Engineer: The target is a DUF3024 domain-containing protein from Oceanospirillales: MDKKISANPALLSLSEVASDAHLRIQQDFADINPVIGVMQGMRRMGIPADVMSIDCLQTRKRILIVLHDEHPGLIQYQYTFIDQDPGDDYQAVKNTDFNADVLYHWISEYFMK

The starting nanobody is: QVQLQESGGGLVQPGGSLRLSCAASGFILRRFYMSWVRQAPGEGREWVSTIRPGSGTTYYADSVEGRFTIARDNVKNTLYLLMDSLKSDDTAVYYCARISFSGSPDGYDYWGQGTQVTVSS

Analyst: All structures and binding effects here are computed predictions, not measurements.

Engineer: I'd welcome your opinion on whether R30K/D106A pushes predicted affinity up or down.

Analyst: Up, making this candidate the running best. Binder Lys30 loses arginine's salt bridge to target Asp88. Where Asp106 grazed target Met45, Ala106 also brushes Met39, Gln40 and Met42. Removing a charge beside greasy methionines may help, as may new hydrogen bonds from binder Ser100 and Gly103 to target Asp85 and Arg62, respectively. Neither substitution can take sole credit.

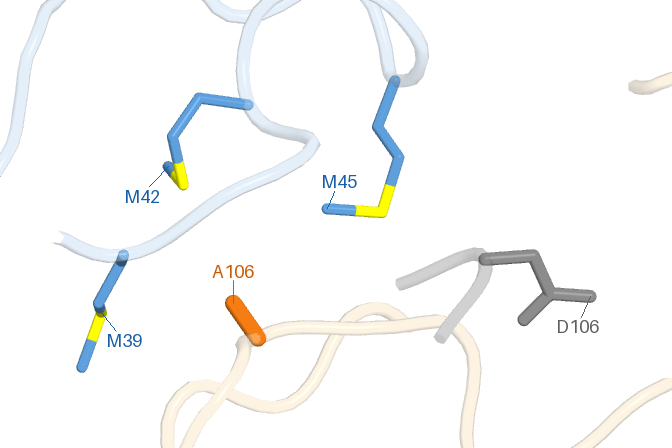
D106A near target Met39, Met42 and Met45, with the old binder overlaid on the new pose (old side chain gray, new orange, target blue). Each close-up shows one of several predicted models, with close polar atoms joined by dashes; a bond that most other predictions lack is treated as absent in the text.

Engineer: If the running best acquires S102N/Y108L, which direction would binding move?

Analyst: Downward, the predictions suggest. Binder Ser102 skims target Ile82, Asp83 and Asp85, while Tyr108 rests on target Met45. Leucine may cover that methionine less well, but the candidate has no reliable pose to check.

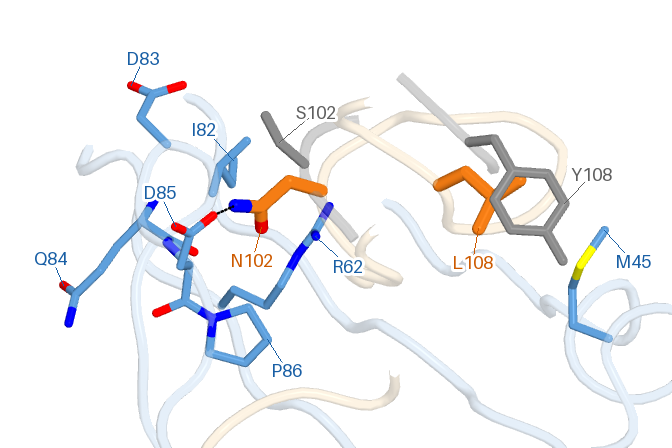
S102N/Y108L near target Met45, Arg62 and Ile82 through Pro86.

Engineer: What's your best estimate: does S102N/G103Y strengthen, weaken or preserve binding?

Analyst: Weakens, by this estimate. Binder Asn102 gains packing against target Asp83 and Gln84 and takes over Gly103's backbone hydrogen bond to target Arg62. Tyr103 makes only glancing contacts, and binder Phe101 loses its backbone bond to target Asp85. This stretch of CDR3 may need glycine's flexibility.

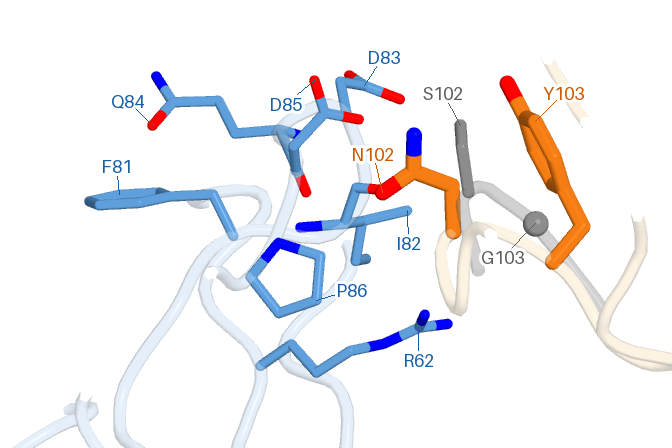
S102N/G103Y near target Arg62 and Phe81 through Pro86.

Engineer: Is Y59R/S102F tolerated without loss of predicted affinity?

Analyst: No, much of it is lost. Binder Tyr59 lies against target Pro48 and hydrogen-bonds to His68. Arginine removes that ring, while Phe102 brings hydrophobic bulk toward an acidic target loop. Either could hurt, but the new placement is uncertain.

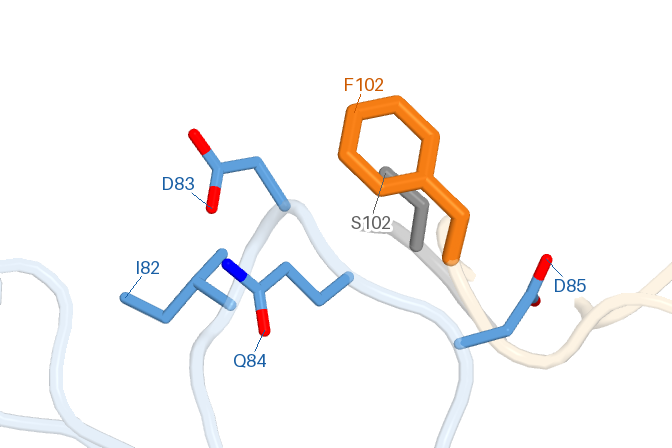
S102F beside target Ile82 through Asp85.

Engineer: Does F101V weaken or strengthen binding?

Analyst: It is predicted to weaken it. Binder Phe101 nestles among target Met39, Met42, Ile47 and Pro86. Valine is also hydrophobic but probably too short to span this patch, though no dependable pose emerges.

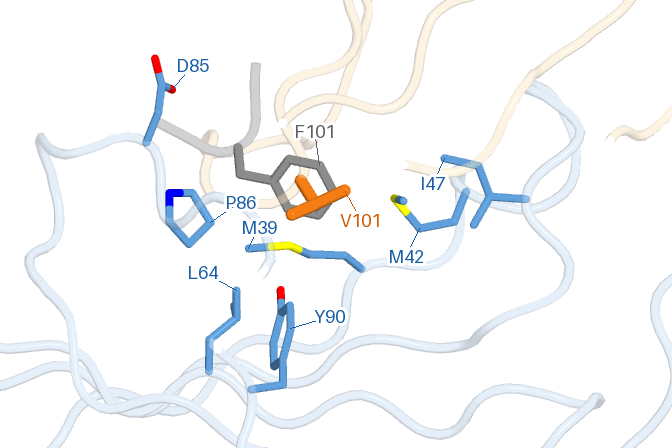
F101V among target Met39, Met42, Ile47 and Pro86.

Engineer: Can I order R31M/S35Y without worrying about losing binding?

Analyst: No, expect a steep drop. Binder Arg31 has no steady partner, and Ser35 just reaches target Met45. Tyrosine might crowd that spot, but the candidate's contacts are unresolved.

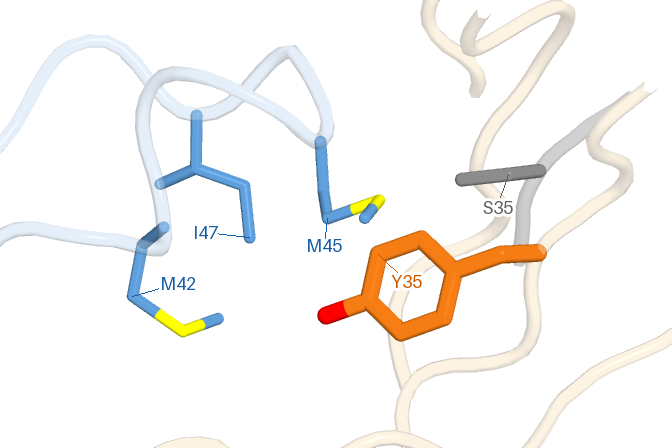
S35Y near target Met42, Met45 and Ile47.

Engineer: In your opinion, does G103M/Y108I push affinity up or down?

Analyst: Down, as modelled, with no trustworthy pose. Binder Gly103 bonds through its backbone to target Arg62, and Tyr108 covers target Met45. Restricting the backbone or removing the ring could each be costly; this pairing cannot separate them.

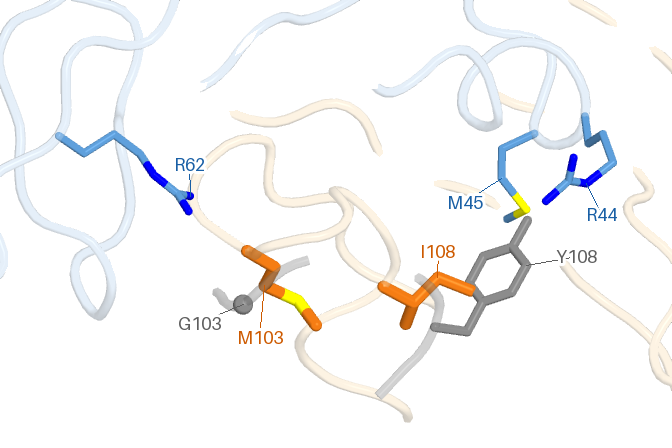
G103M/Y108I near target Arg44, Met45 and Arg62.

Engineer: Suppose the running best acquires T57S/S102K. Where would binding move?

Analyst: Upward in the predictions, so both substitutions carry forward. Binder Ser57 brushes target Glu70, where threonine had no steady contact. Lys102 turns serine's light touch into packing along target Asp83, Gln84 and Asp85. A long, positive side chain plausibly suits this acidic loop, although no salt bridge appears and its effect isn't isolated.

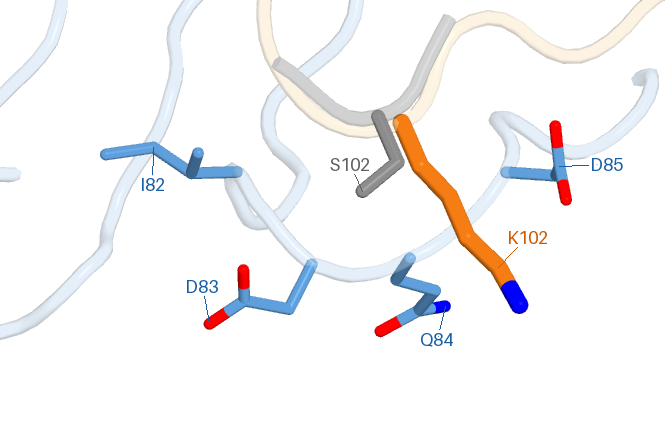
S102K beside target Ile82 through Asp85.

Engineer: Could you estimate whether F101S/Y108W strengthens, weakens or preserves binding?

Analyst: Weakens greatly, by this estimate. Binder Phe101 and Tyr108 both lean on target methionines. Small, polar serine probably leaves that surface uncovered, and tryptophan may be too bulky, but the candidate cannot be placed reliably.

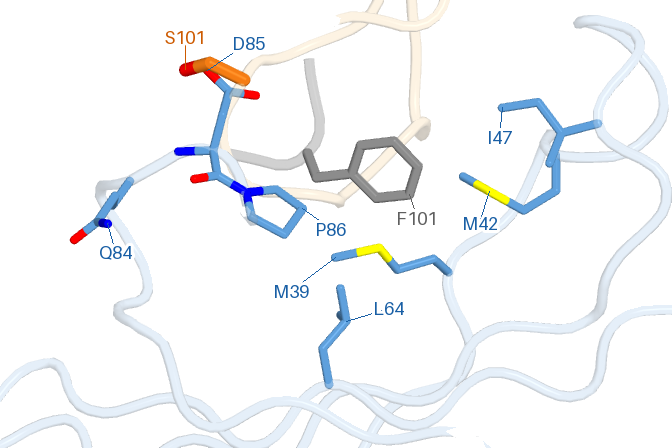
F101S overlaid on the earlier design's pose, near target Met39, Met42 and Pro86.

Engineer: Is R52N/K102D tolerated without loss of affinity?

Analyst: No, predicted affinity falls sharply. Asparagine cannot reproduce binder Arg52's salt bridge to target Glu70, and Asp102 would bring negative charge toward target Asp83 and Asp85. Repulsion is only an inference, since the pose is uncertain.

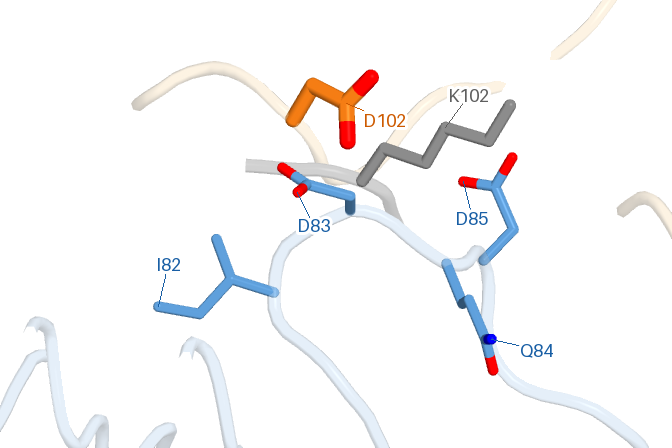
K102D beside target Ile82 through Asp85.

Engineer: Does S35I/R52H weaken or strengthen binding?

Analyst: It weakens computed binding severely. Binder Ile35 only grazes target Met45, as serine did. His52 rests on target Pro48 instead of bridging to Glu70, and binder Trp47 loses its hydrogen bond to the target's Met45 backbone. The new packing apparently fails to replace those polar links.

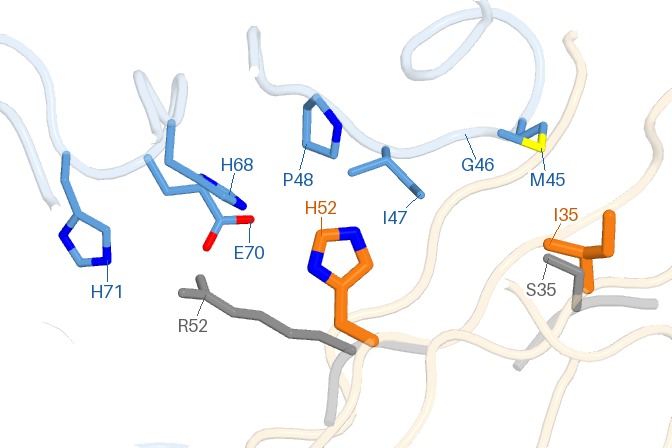
S35I/R52H near target Met45, Pro48 and Glu70.

Engineer: Can I order R52Y/A106V without risking binding?

Analyst: No, a large drop is expected. Binder Tyr52 trades the salt bridge for contacts with target Ile47, Pro48 and His68. Val106 packs more closely than alanine against target Gly41, Met42 and Met45. However, binder Gly103 loses its bond to target Arg62, and Lys102 leaves target Gln84. The added contacts may come at the expense of CDR3's fit.

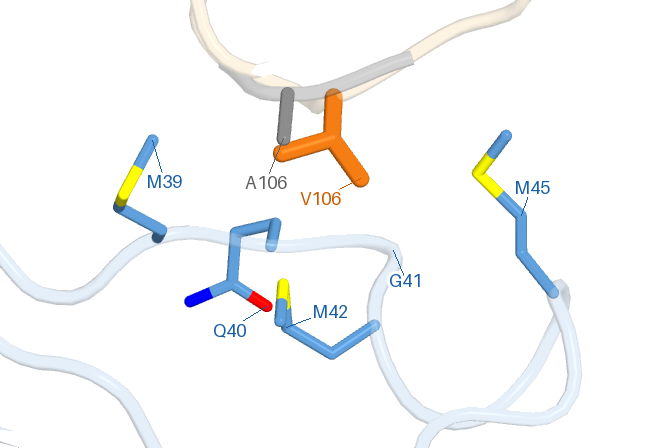
A106V near target Met39 through Met42 and Met45.

Engineer: What's your view: does P53K/I99N push affinity up or down?

Analyst: Far down, by prediction. Binder Pro53 skims target Asp88, and Ile99 sits against target Met45 and Ile47. No clear pose emerges, but asparagine seems ill suited to those nonpolar neighbors, and losing proline could loosen CDR2.

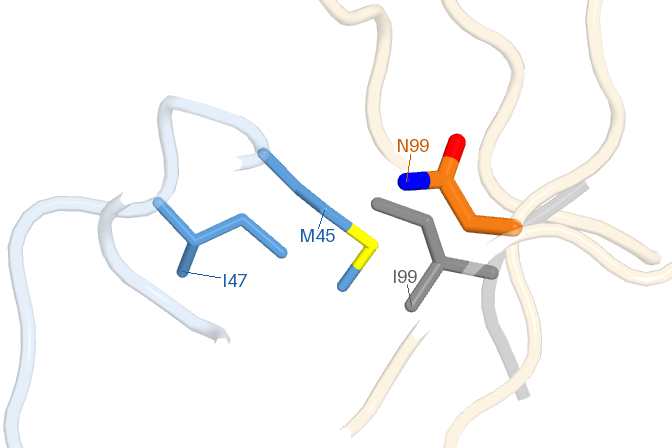
I99N beside target Met45 and Ile47.

Engineer: If the running best acquires F101M, which way would binding move?

Analyst: Upward, as predicted here, giving a new running best. Like phenylalanine, binder Met101 contacts target Met39, Met42 and Pro86, with backbone bonds to Arg62 and Asp85. Its flexibility may let CDR3 settle: binder Pro105 now meets target Gln40, and Ala106 gains a backbone bond there plus packing against target Met39. Binder Arg52's salt bridge disappears, so that bridge seems dispensable.

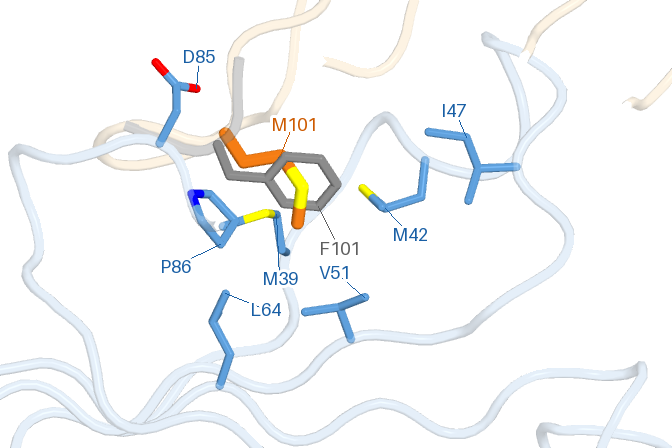
F101M among target Met39, Met42, Asp85 and Pro86.

Engineer: By your estimate, does F32I/Y33A strengthen, weaken or preserve binding?

Analyst: Weakens greatly, by this estimate. Binder Phe32 lies against target Asp85, and Tyr33 against target Ile47. Ile32 has no lasting contact and Ala33 hardly reaches its partner, suggesting that one or both CDR1 rings supply needed reach.

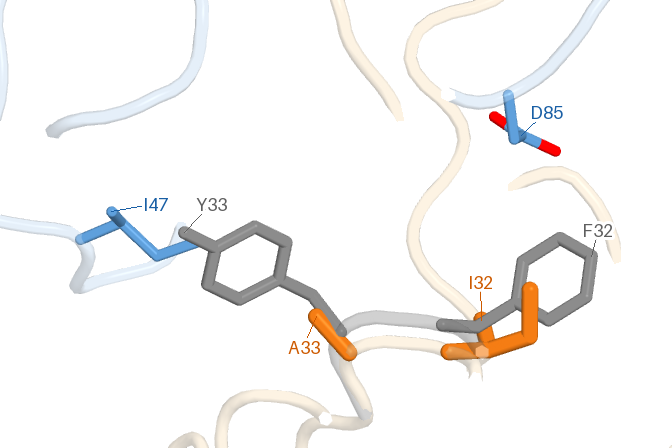
F32I/Y33A near target Ile47 and Asp85.

Engineer: Is I99Y/P105Q tolerated without loss of affinity?

Analyst: No, modelled affinity declines. Binder Tyr99 keeps isoleucine's contact with target Met45 and adds a hydrogen bond to the Gly41 backbone. But binder Gln105 gives up proline's packing against target Gln40, and Ala106's backbone bond there goes too. Proline may hold that turn in shape.

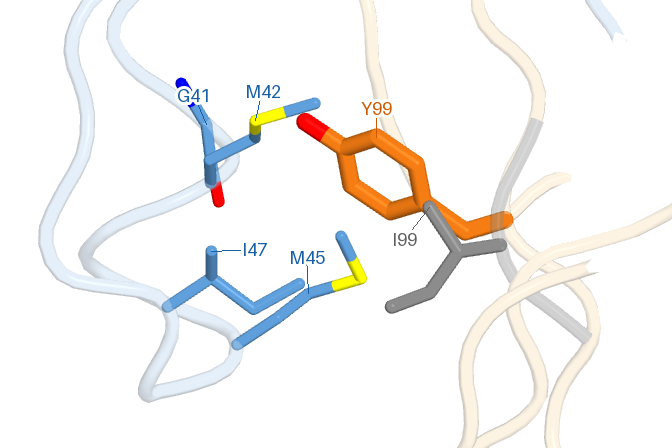
I99Y near target Gly41, Met42, Met45 and Ile47.

Engineer: Does S35Y/P53L weaken or strengthen binding?

Analyst: It weakens predicted binding greatly and leaves the pose uncertain. Binder Ser35 and Pro53 only brush target Met45 and Asp88, respectively, so contacts explain little. Crowding or altered loop shape is possible.

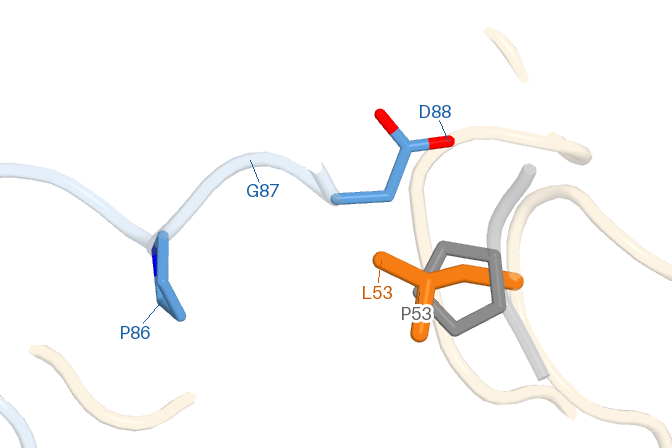
P53L near target Pro86, Gly87 and Asp88.

Engineer: Can I order M101Y without worrying about binding?

Analyst: No, expect a large loss. Binder Tyr101 keeps the backbone bonds but loses target Met39, while neighboring Lys102 comes away from target Asp83 and Gln84. Since phenylalanine is accommodated here, tyrosine's hydroxyl may be a poor match for this nonpolar patch.

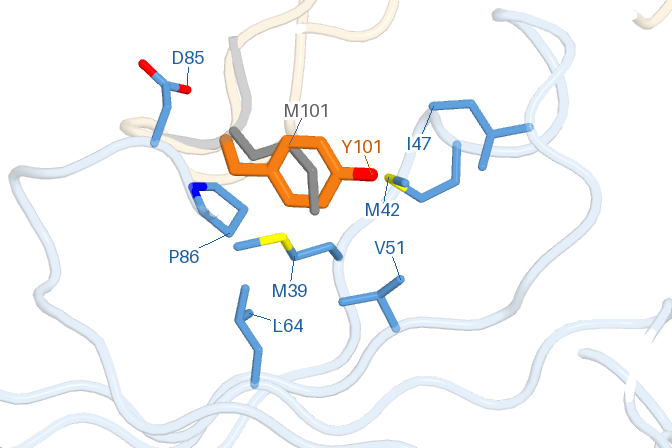
M101Y among target Met39, Met42, Asp85 and Pro86.

Engineer: I'd welcome your opinion on whether Y33I pushes affinity up or down.

Analyst: Far down in the predictions, with no reliable pose. This substitution isolates binder Tyr33, which rests on target Ile47. Hydrophobicity alone seems insufficient; the ring's shape or reach probably matters.

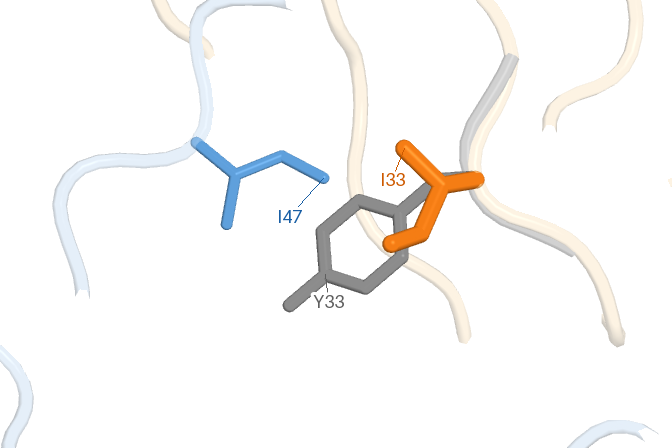
Y33I overlaid on the earlier design's pose, beside target Ile47.

Engineer: Which candidate is best overall?

Analyst: The one carrying R30K/T57S/F101M/S102K/D106A, predicted to bind far better than the start, with a confidently modelled interface: QVQLQESGGGLVQPGGSLRLSCAASGFILKRFYMSWVRQAPGEGREWVSTIRPGSGSTYYADSVEGRFTIARDNVKNTLYLLMDSLKSDDTAVYYCARISMKGSPAGYDYWGQGTQVTVSS

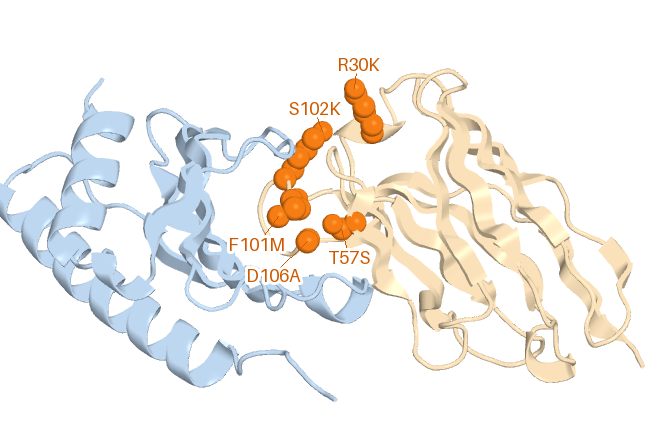
The final complex, with the target pale blue, the binder pale orange and side chains changed from the start as orange spheres.

Engineer: What does this target want from a binder?

Analyst: The predictions favor well-fitted nonpolar cover for target Met39, Met42, Met45 and Ile47. The clearest evidence is at binder position 101, where flexible methionine beats phenylalanine, valine and tyrosine, and at 33, where tyrosine beats isoleucine. Binder Trp47, Ile99 and Tyr108 surround target Met45, while Tyr59 engages target Pro48 and His68.

Paired substitutions more tentatively favor lysine at binder position 102 beside the acidic loop, small, neutral alanine at 106, and keeping Phe32, Arg52, Pro53, Gly103 and Pro105. They argue against bulk at 35, negative charge at 102, and extra packing that costs CDR3 its backbone bonds to target Gln40, Arg62 and Asp85.